# Fitting a helical minibinder to a TusD homolog

A protein surface that mixes hydrocarbon with polar groups poses a chemical problem: a binder must shield the greasy side chains from water without leaving buried polar atoms unpaired. The site on this sulfurtransferase TusD homolog, from the Alteromonas/Salinimonas group, was such a surface, formed by helices, strands and loops. All structures and binding outcomes described here were computed rather than measured.

Target sequence: MAHYSILITSSPYEGQHAQRAVSFINSAIAQGHTVNNVFFYGQGVHHANGFMVEVGDEFYPLAAWKALKNDHDITLLFCITAAVKRGVLGEQEAASAGVSGANVAEGFEQAGLGEFFTALHDCDKVVQF

The starting minibinder had 82 residues and this sequence: KKKKFKKLKKAFEKLIEAMQENPDEDDEEELLEYFEEQAEKILELVDEVEDEEDEEEFDEKELKYYKKRAKQFLKFIRLLRQ

Here is the predicted structure of the unmutated complex.
Amino acid sequence: MAHYSILITSSPYEGQHAQRAVSFINSAIAQGHTVNNVFFYGQGVHHANGFMVEVGDEFYPLAAWKALKNDHDITLLFCITAAVKRGVLGEQEAASAGVSGANVAEGFEQAGLGEFFTALHDCDKVVQF
Amino acid sequence: KKKKFKKLKKAFEKLIEAMQENPDEDDEEELLEYFEEQAEKILELVDEVEDEEDEEEFDEKELKYYKKRAKQFLKFIRLLRQ
Repeated sequence: MAHYSILITSSPYEGQHAQRAVSFINSAIAQGHTVNNVFFYGQGVHHANGFMVEVGDEFYPLAAWKALKNDHDITLLFCITAAVKRGVLGEQEAASAGVSGANVAEGFEQAGLGEFFTALHDCDKVVQF
Repeated sequence: KKKKFKKLKKAFEKLIEAMQENPDEDDEEELLEYFEEQAEKILELVDEVEDEEDEEEFDEKELKYYKKRAKQFLKFIRLLRQ
């Protein structure tokens, strides 16, 4: 049995990286492993964009991450500095920037870089997508 | 006069303290570079301790822990920096 952490640095807007990450997570759990957290960094912070909507039959990343959090208590952490630089804003960050609204999706937790390393303390393996 | 193992332990504790004392960081690249350098230094010290076959008492379990964690941190830091 292993304790995984997942690092997402790819954008949700193109490619199949999120689909592969979700598939890996479900497979790892089915095999008796745990997945403690998912870290969203760099372009990966866009996964926390609550304005992403379902388009037809296409993979809907936001729903997939919310389901994983709800079904398996996986912590979804996004880098606050990377997010602000990319227009992914929580309520406090939006207010501080003087913009009209915030777009961080419910269920995603903001974190500083040090908090990533603190959360990593309990994991055996990191897999990047 | 310090033994290599004590130097290793101090270096590891210093890195952990730095990670815990850094809240949200304004210059992520500089911070990640510092963490990478410290993790590399720890692994160099691990190698020195492992090469000292005649070294007296050190806790092999503790050495394995420092090695494992430093490797884990270094791998993660490099993923963040690419």

Each design made one substitution in the template, the best design up to that point, and was compared with it.

## The hydrophobic centre

The first design, F76M in the binder's third helix, was predicted to bind more tightly. Phe76 had lain against the target's Leu7, Phe39, Phe116, Phe117, Leu120 and Val126, and methionine kept all but Val126. Elsewhere, binder Met19 and Phe35 reached target Gly114, and binder Glu28 formed a salt bridge with Lys85, although Arg69 lost a hydrogen bond to the His121 backbone. A flexible hydrophobic chain may have settled into this patch more easily than a rigid ring. This design became the template.

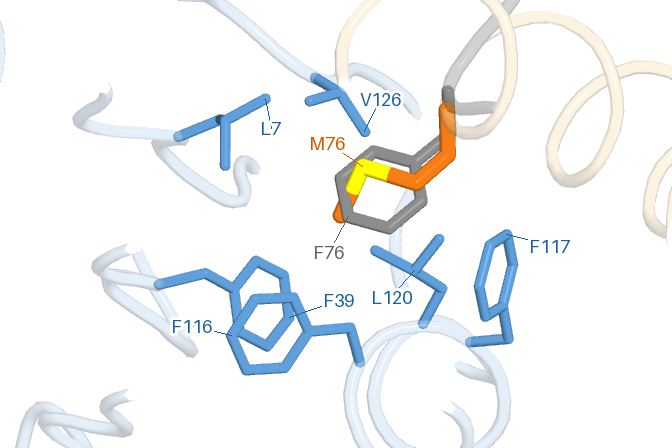
F76M, with the old side chain in gray, the new one in orange, and target residues, including Leu7, Phe39 and Phe117, in blue. These views use one predicted model apiece and draw its polar contacts as dashes; the text follows the consensus of the predictions, so the two can differ.

Next door, I77F was predicted to bind much more weakly. Both side chains touched target Phe117, so the ring found no new partner. Binder Pro23, Arg69 and Gln72 gained contacts, but Met19 left target Gly114, and Glu28 lost Thr81 and Lys85. The extra bulk may have shifted the binder on the site.

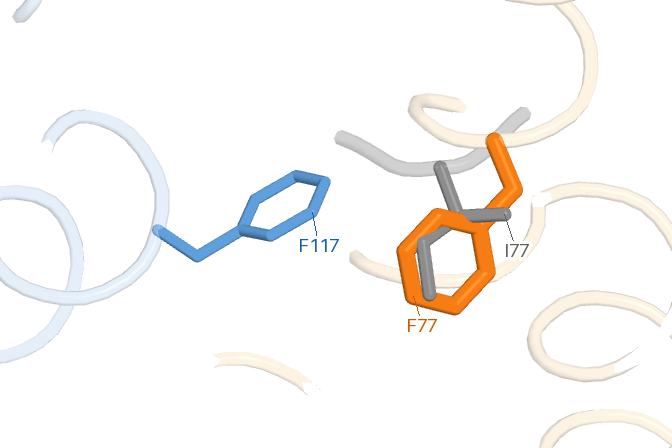
I77F beside target Phe117.

## The borders of the hydrophobic patch

R69S, also in the third helix, was predicted to be strongly deleterious. Arginine had rested against target His121 and hydrogen-bonded to the Phe117 backbone, whereas serine made no lasting contact. Binder Tyr65 gained a hydrogen bond to His121, but the Met19 and Glu28 contacts lost with I77F disappeared here too. Serine was probably too short to bridge the gap.

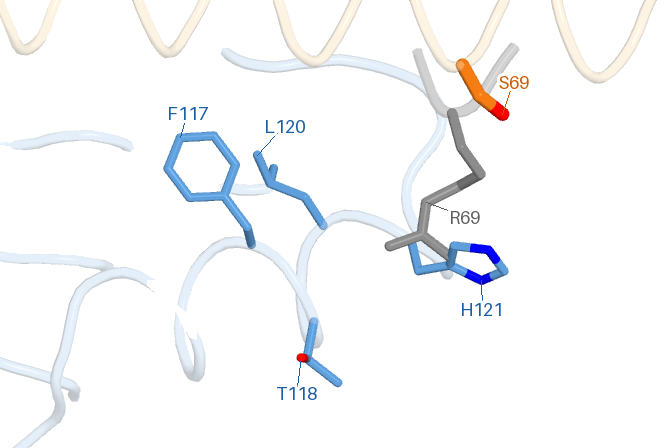
R69S near target Phe117, Leu120 and His121.

In the second helix, E28D gave a design predicted to bind far more weakly. Glutamate had hydrogen-bonded to target Tyr41, touched Tyr41, Thr81 and Leu113, and paired with Lys85. Aspartate hydrogen-bonded to Tyr41 and Thr81 and still touched Leu113, but lost the salt bridge and the other packing. Binder Met19 and Phe35 also left Gly114. Since the charge was unchanged, the shorter chain was the likelier problem.

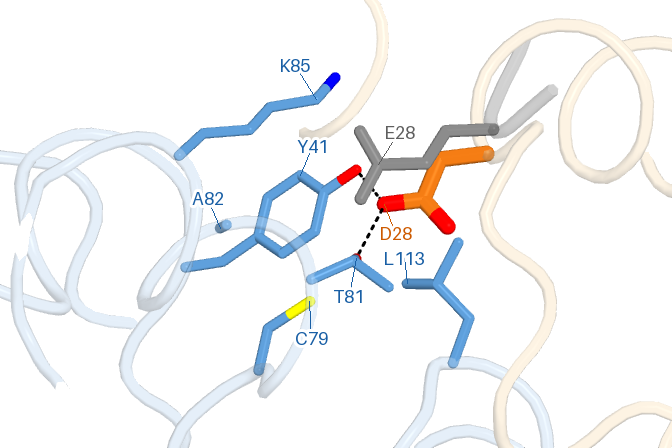
E28D among target Tyr41, Thr81, Lys85 and Leu113.

The first-helix substitution M19S was predicted to be strongly deleterious as well. Methionine had covered target Gly114 and Phe117, and small, polar serine would be expected to leave that surface poorly shielded. The new complex could not be modelled reliably, however, so this explanation remained tentative.

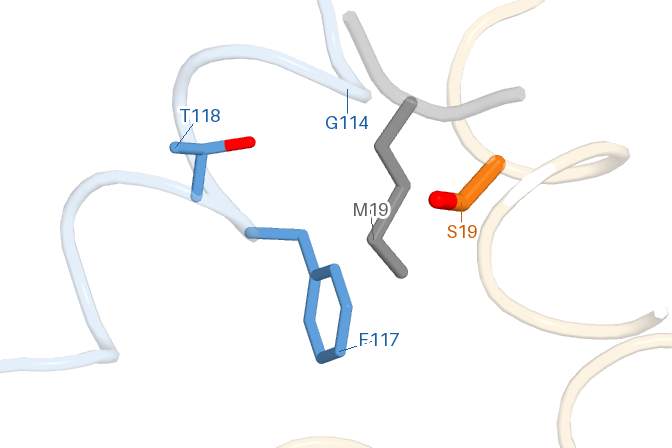
M19S with target Gly114, Phe117 and Thr118.

Q72V, in the third helix, was predicted to be beneficial. Glutamine had touched target Leu120 and hydrogen-bonded to the backbones of Leu120 and Cys123, while valine instead nestled against Cys123 and Asp124. Binder Lys68 now met Asp124, and Arg69 exchanged its backbone bond to Phe117 for bonds to Leu120 and His121. A compact side chain may have let arginine satisfy this stretch of backbone more fully. Although Glu28 lost its salt bridge and Met76 left Phe116, this design became the template, carrying F76M and Q72V.

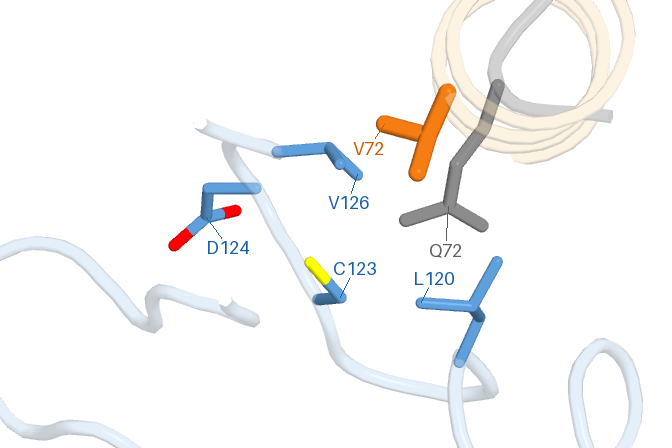
Q72V beside target Leu120, Cys123, Asp124 and Val126.

On that template, R69Q was predicted to be neutral. Arginine had hydrogen-bonded to the backbones of target Leu120, His121 and Cys123. Glutamine kept only the Leu120 bond but still lay against His121, whose backbone found a partner in binder Tyr65. Together with R69S, this suggested that reach and hydrogen bonding mattered more than positive charge.

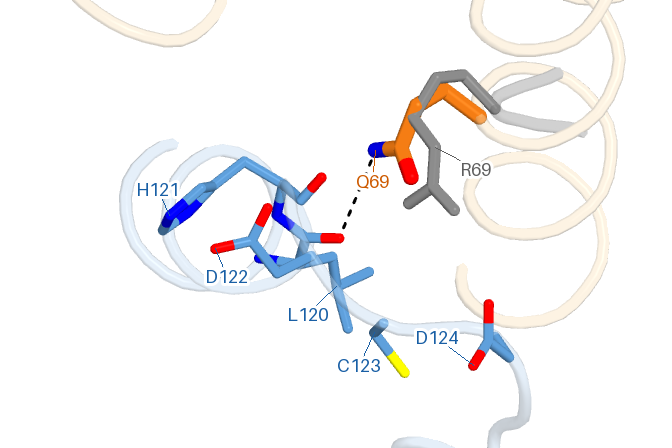
R69Q along the target segment from Leu120 to Asp124.

Near the end of the third helix, L80M left predicted binding about the same. Methionine kept leucine's contacts with target Leu7 and Tyr41 and traded Phe117 for Phe116, while binder Val72 slipped off Asp124. Either hydrophobic chain seemed adequate, and the template kept leucine.

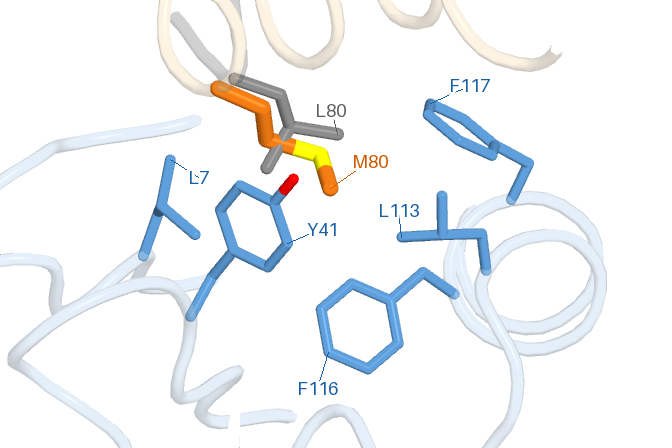
L80M among target Leu7, Tyr41, Phe116 and Phe117.

E28D, now made alongside Val72, was predicted to bind more weakly. Glutamate had hydrogen-bonded to target Tyr41 and touched Leu113, but aspartate held neither. Binder Asp26 moved against Cys79 and Thr81, and Asp27 paired with Lys85, while Leu32 lost Phe117 and Leu79 lost Val126. This template had no Glu28 salt bridge to lose, which again pointed toward chain length.

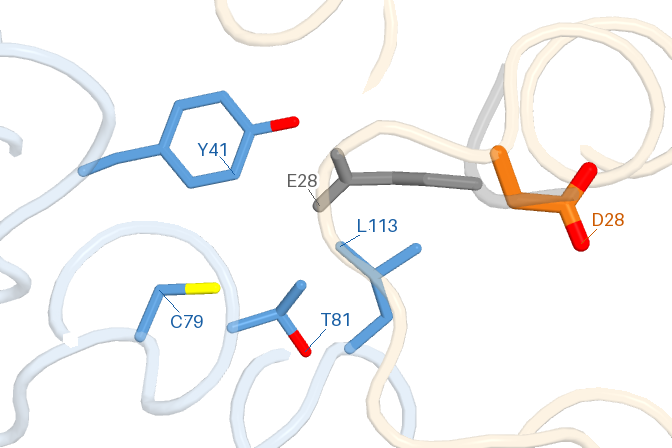
E28D near target Tyr41, Cys79, Thr81 and Leu113.

## The rim and the connecting loop

Q20A, in the first helix, was predicted to be neutral. Glutamine and alanine both merely grazed target Thr118, so the amide had apparently contributed little.

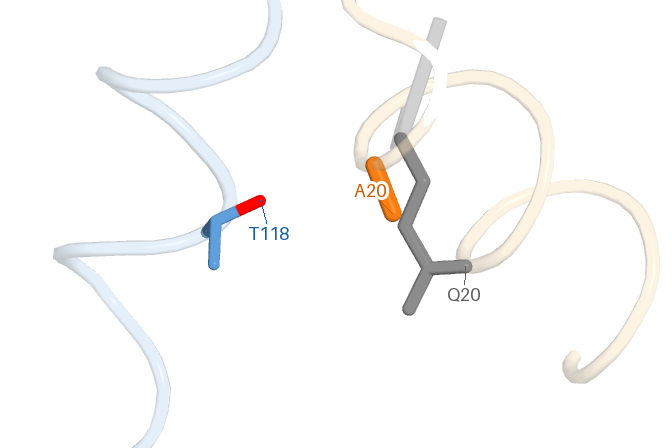
Q20A near target Thr118.

In the loop between the binder's first and second helices, E25S also produced no clear change in predicted binding. Glutamate had touched and hydrogen-bonded to target Thr81. Serine let go of it, and binder Leu80 gained contact with Phe116. A hydrogen bond at the rim competes with water, which may explain why this one was dispensable.

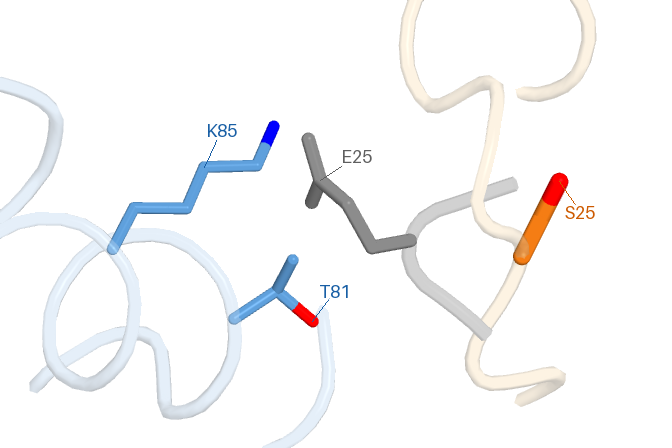
E25S near target Thr81 and Lys85.

The first-helix design I16L was predicted to bind about as tightly as the template. Neither isomer made sustained contact with the target, and the swap preserved size and hydrophobicity.

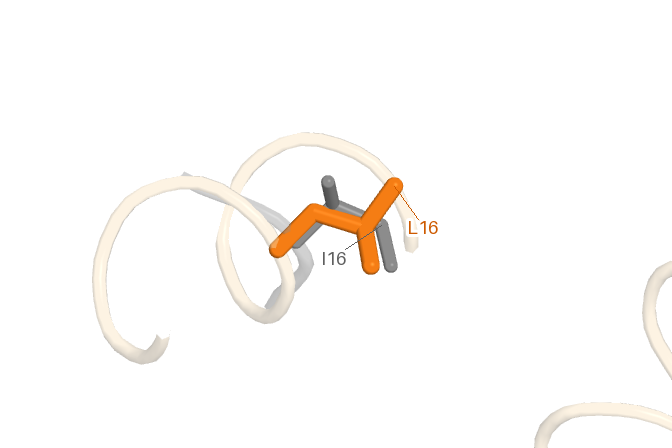
I16L, with no target residue close enough to be drawn.

For the loop substitution D24F, the prediction was again neutral. Neither aspartate nor phenylalanine engaged the target, so the ring presumably had no surface to bury against.

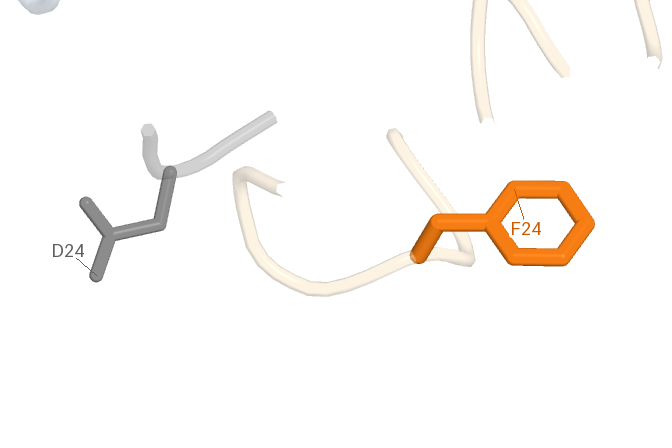
D24F, with the old binder laid onto the new pose and no target residue near enough to show.

E25A was likewise predicted to be neutral. Alanine gave up glutamate's hydrogen bond and packing with target Thr81, supporting the inference from serine that this contact was optional.

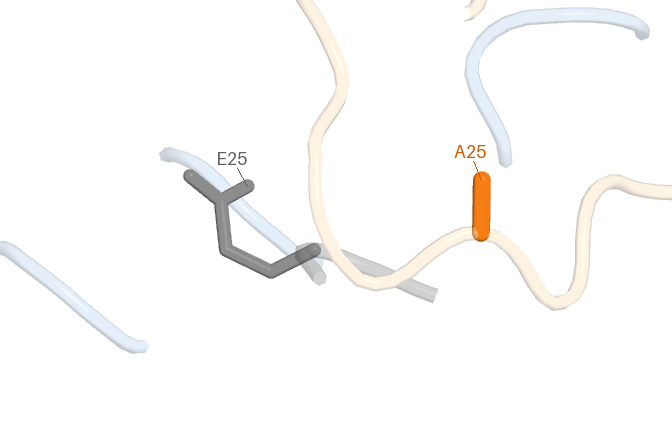
E25A, with the old binder superimposed on the new pose and no target residue within drawing range.

In the third helix, K75R made little difference to predicted binding. Both long, positive side chains only brushed target Val126, which offered no charged partner, although binder Leu80 picked up Phe116.

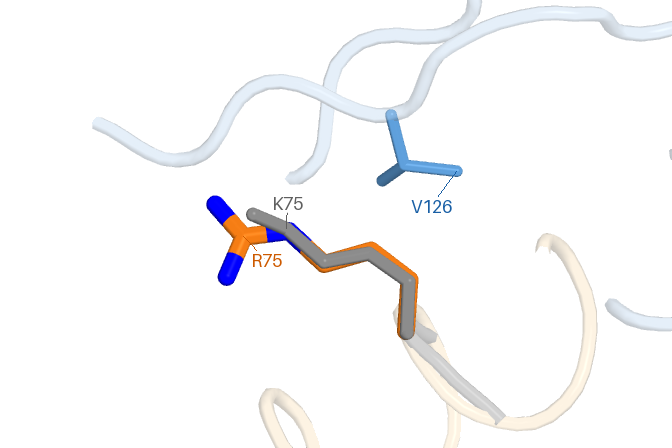
K75R near target Val126.

The charge reversal E28K was predicted to be neutral. Lysine only skimmed target Tyr41 and Leu113, giving up glutamate's hydrogen bond. Binder Lys68 lost its salt bridge to Asp124 and Met76 left Val126, while Tyr65 bonded to the His121 backbone. Position 28 thus seemed to need neither negative charge nor the Tyr41 bond. Length might explain why lysine was tolerated and aspartate was not, but the contacts did not settle this.

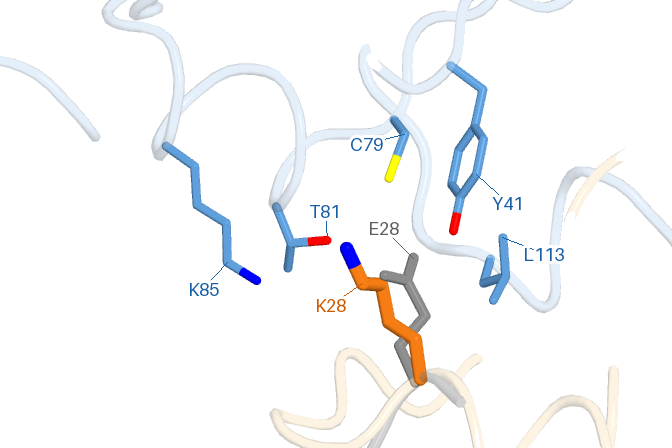
E28K among target Tyr41, Thr81, Lys85 and Leu113.

## The interface as a whole

The best design carried F76M and Q72V. It was predicted to bind much more tightly than the starting design, and its interface was modelled with confidence.

Final sequence: KKKKFKKLKKAFEKLIEAMQENPDEDDEEELLEYFEEQAEKILELVDEVEDEEDEEEFDEKELKYYKKRAKVFLKMIRLLRQ

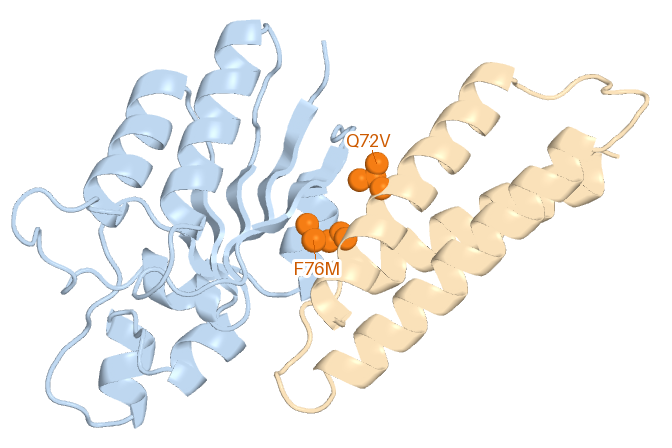
The final complex, with the target in pale blue, the binder in pale orange, and side chains that differ from the start as orange spheres.

The predictions favored hydrophobic cover of target Phe117, supplied by binder Met19, Leu32, Phe35, Phe73, Met76, Ile77 and Leu80, and of the strands bearing Leu7, Phe39, Tyr41 and Val126, supplied by Met76, Leu79 and Leu80. Flexible methionine was preferred to phenylalanine at binder position 76, and leucine or methionine served at 80. Along the target segment from Leu120 to Asp124, the predictions favored compact valine at 72 and a long hydrogen-bond donor, arginine or glutamine, at 69. Position 28 accepted a long side chain of either charge, while 16, 20, 24, 25 and 75 tolerated the substitutions tried. The predictions argued against phenylalanine at 77 and against shortening the side chains that reached the target from 19, 28 and 69.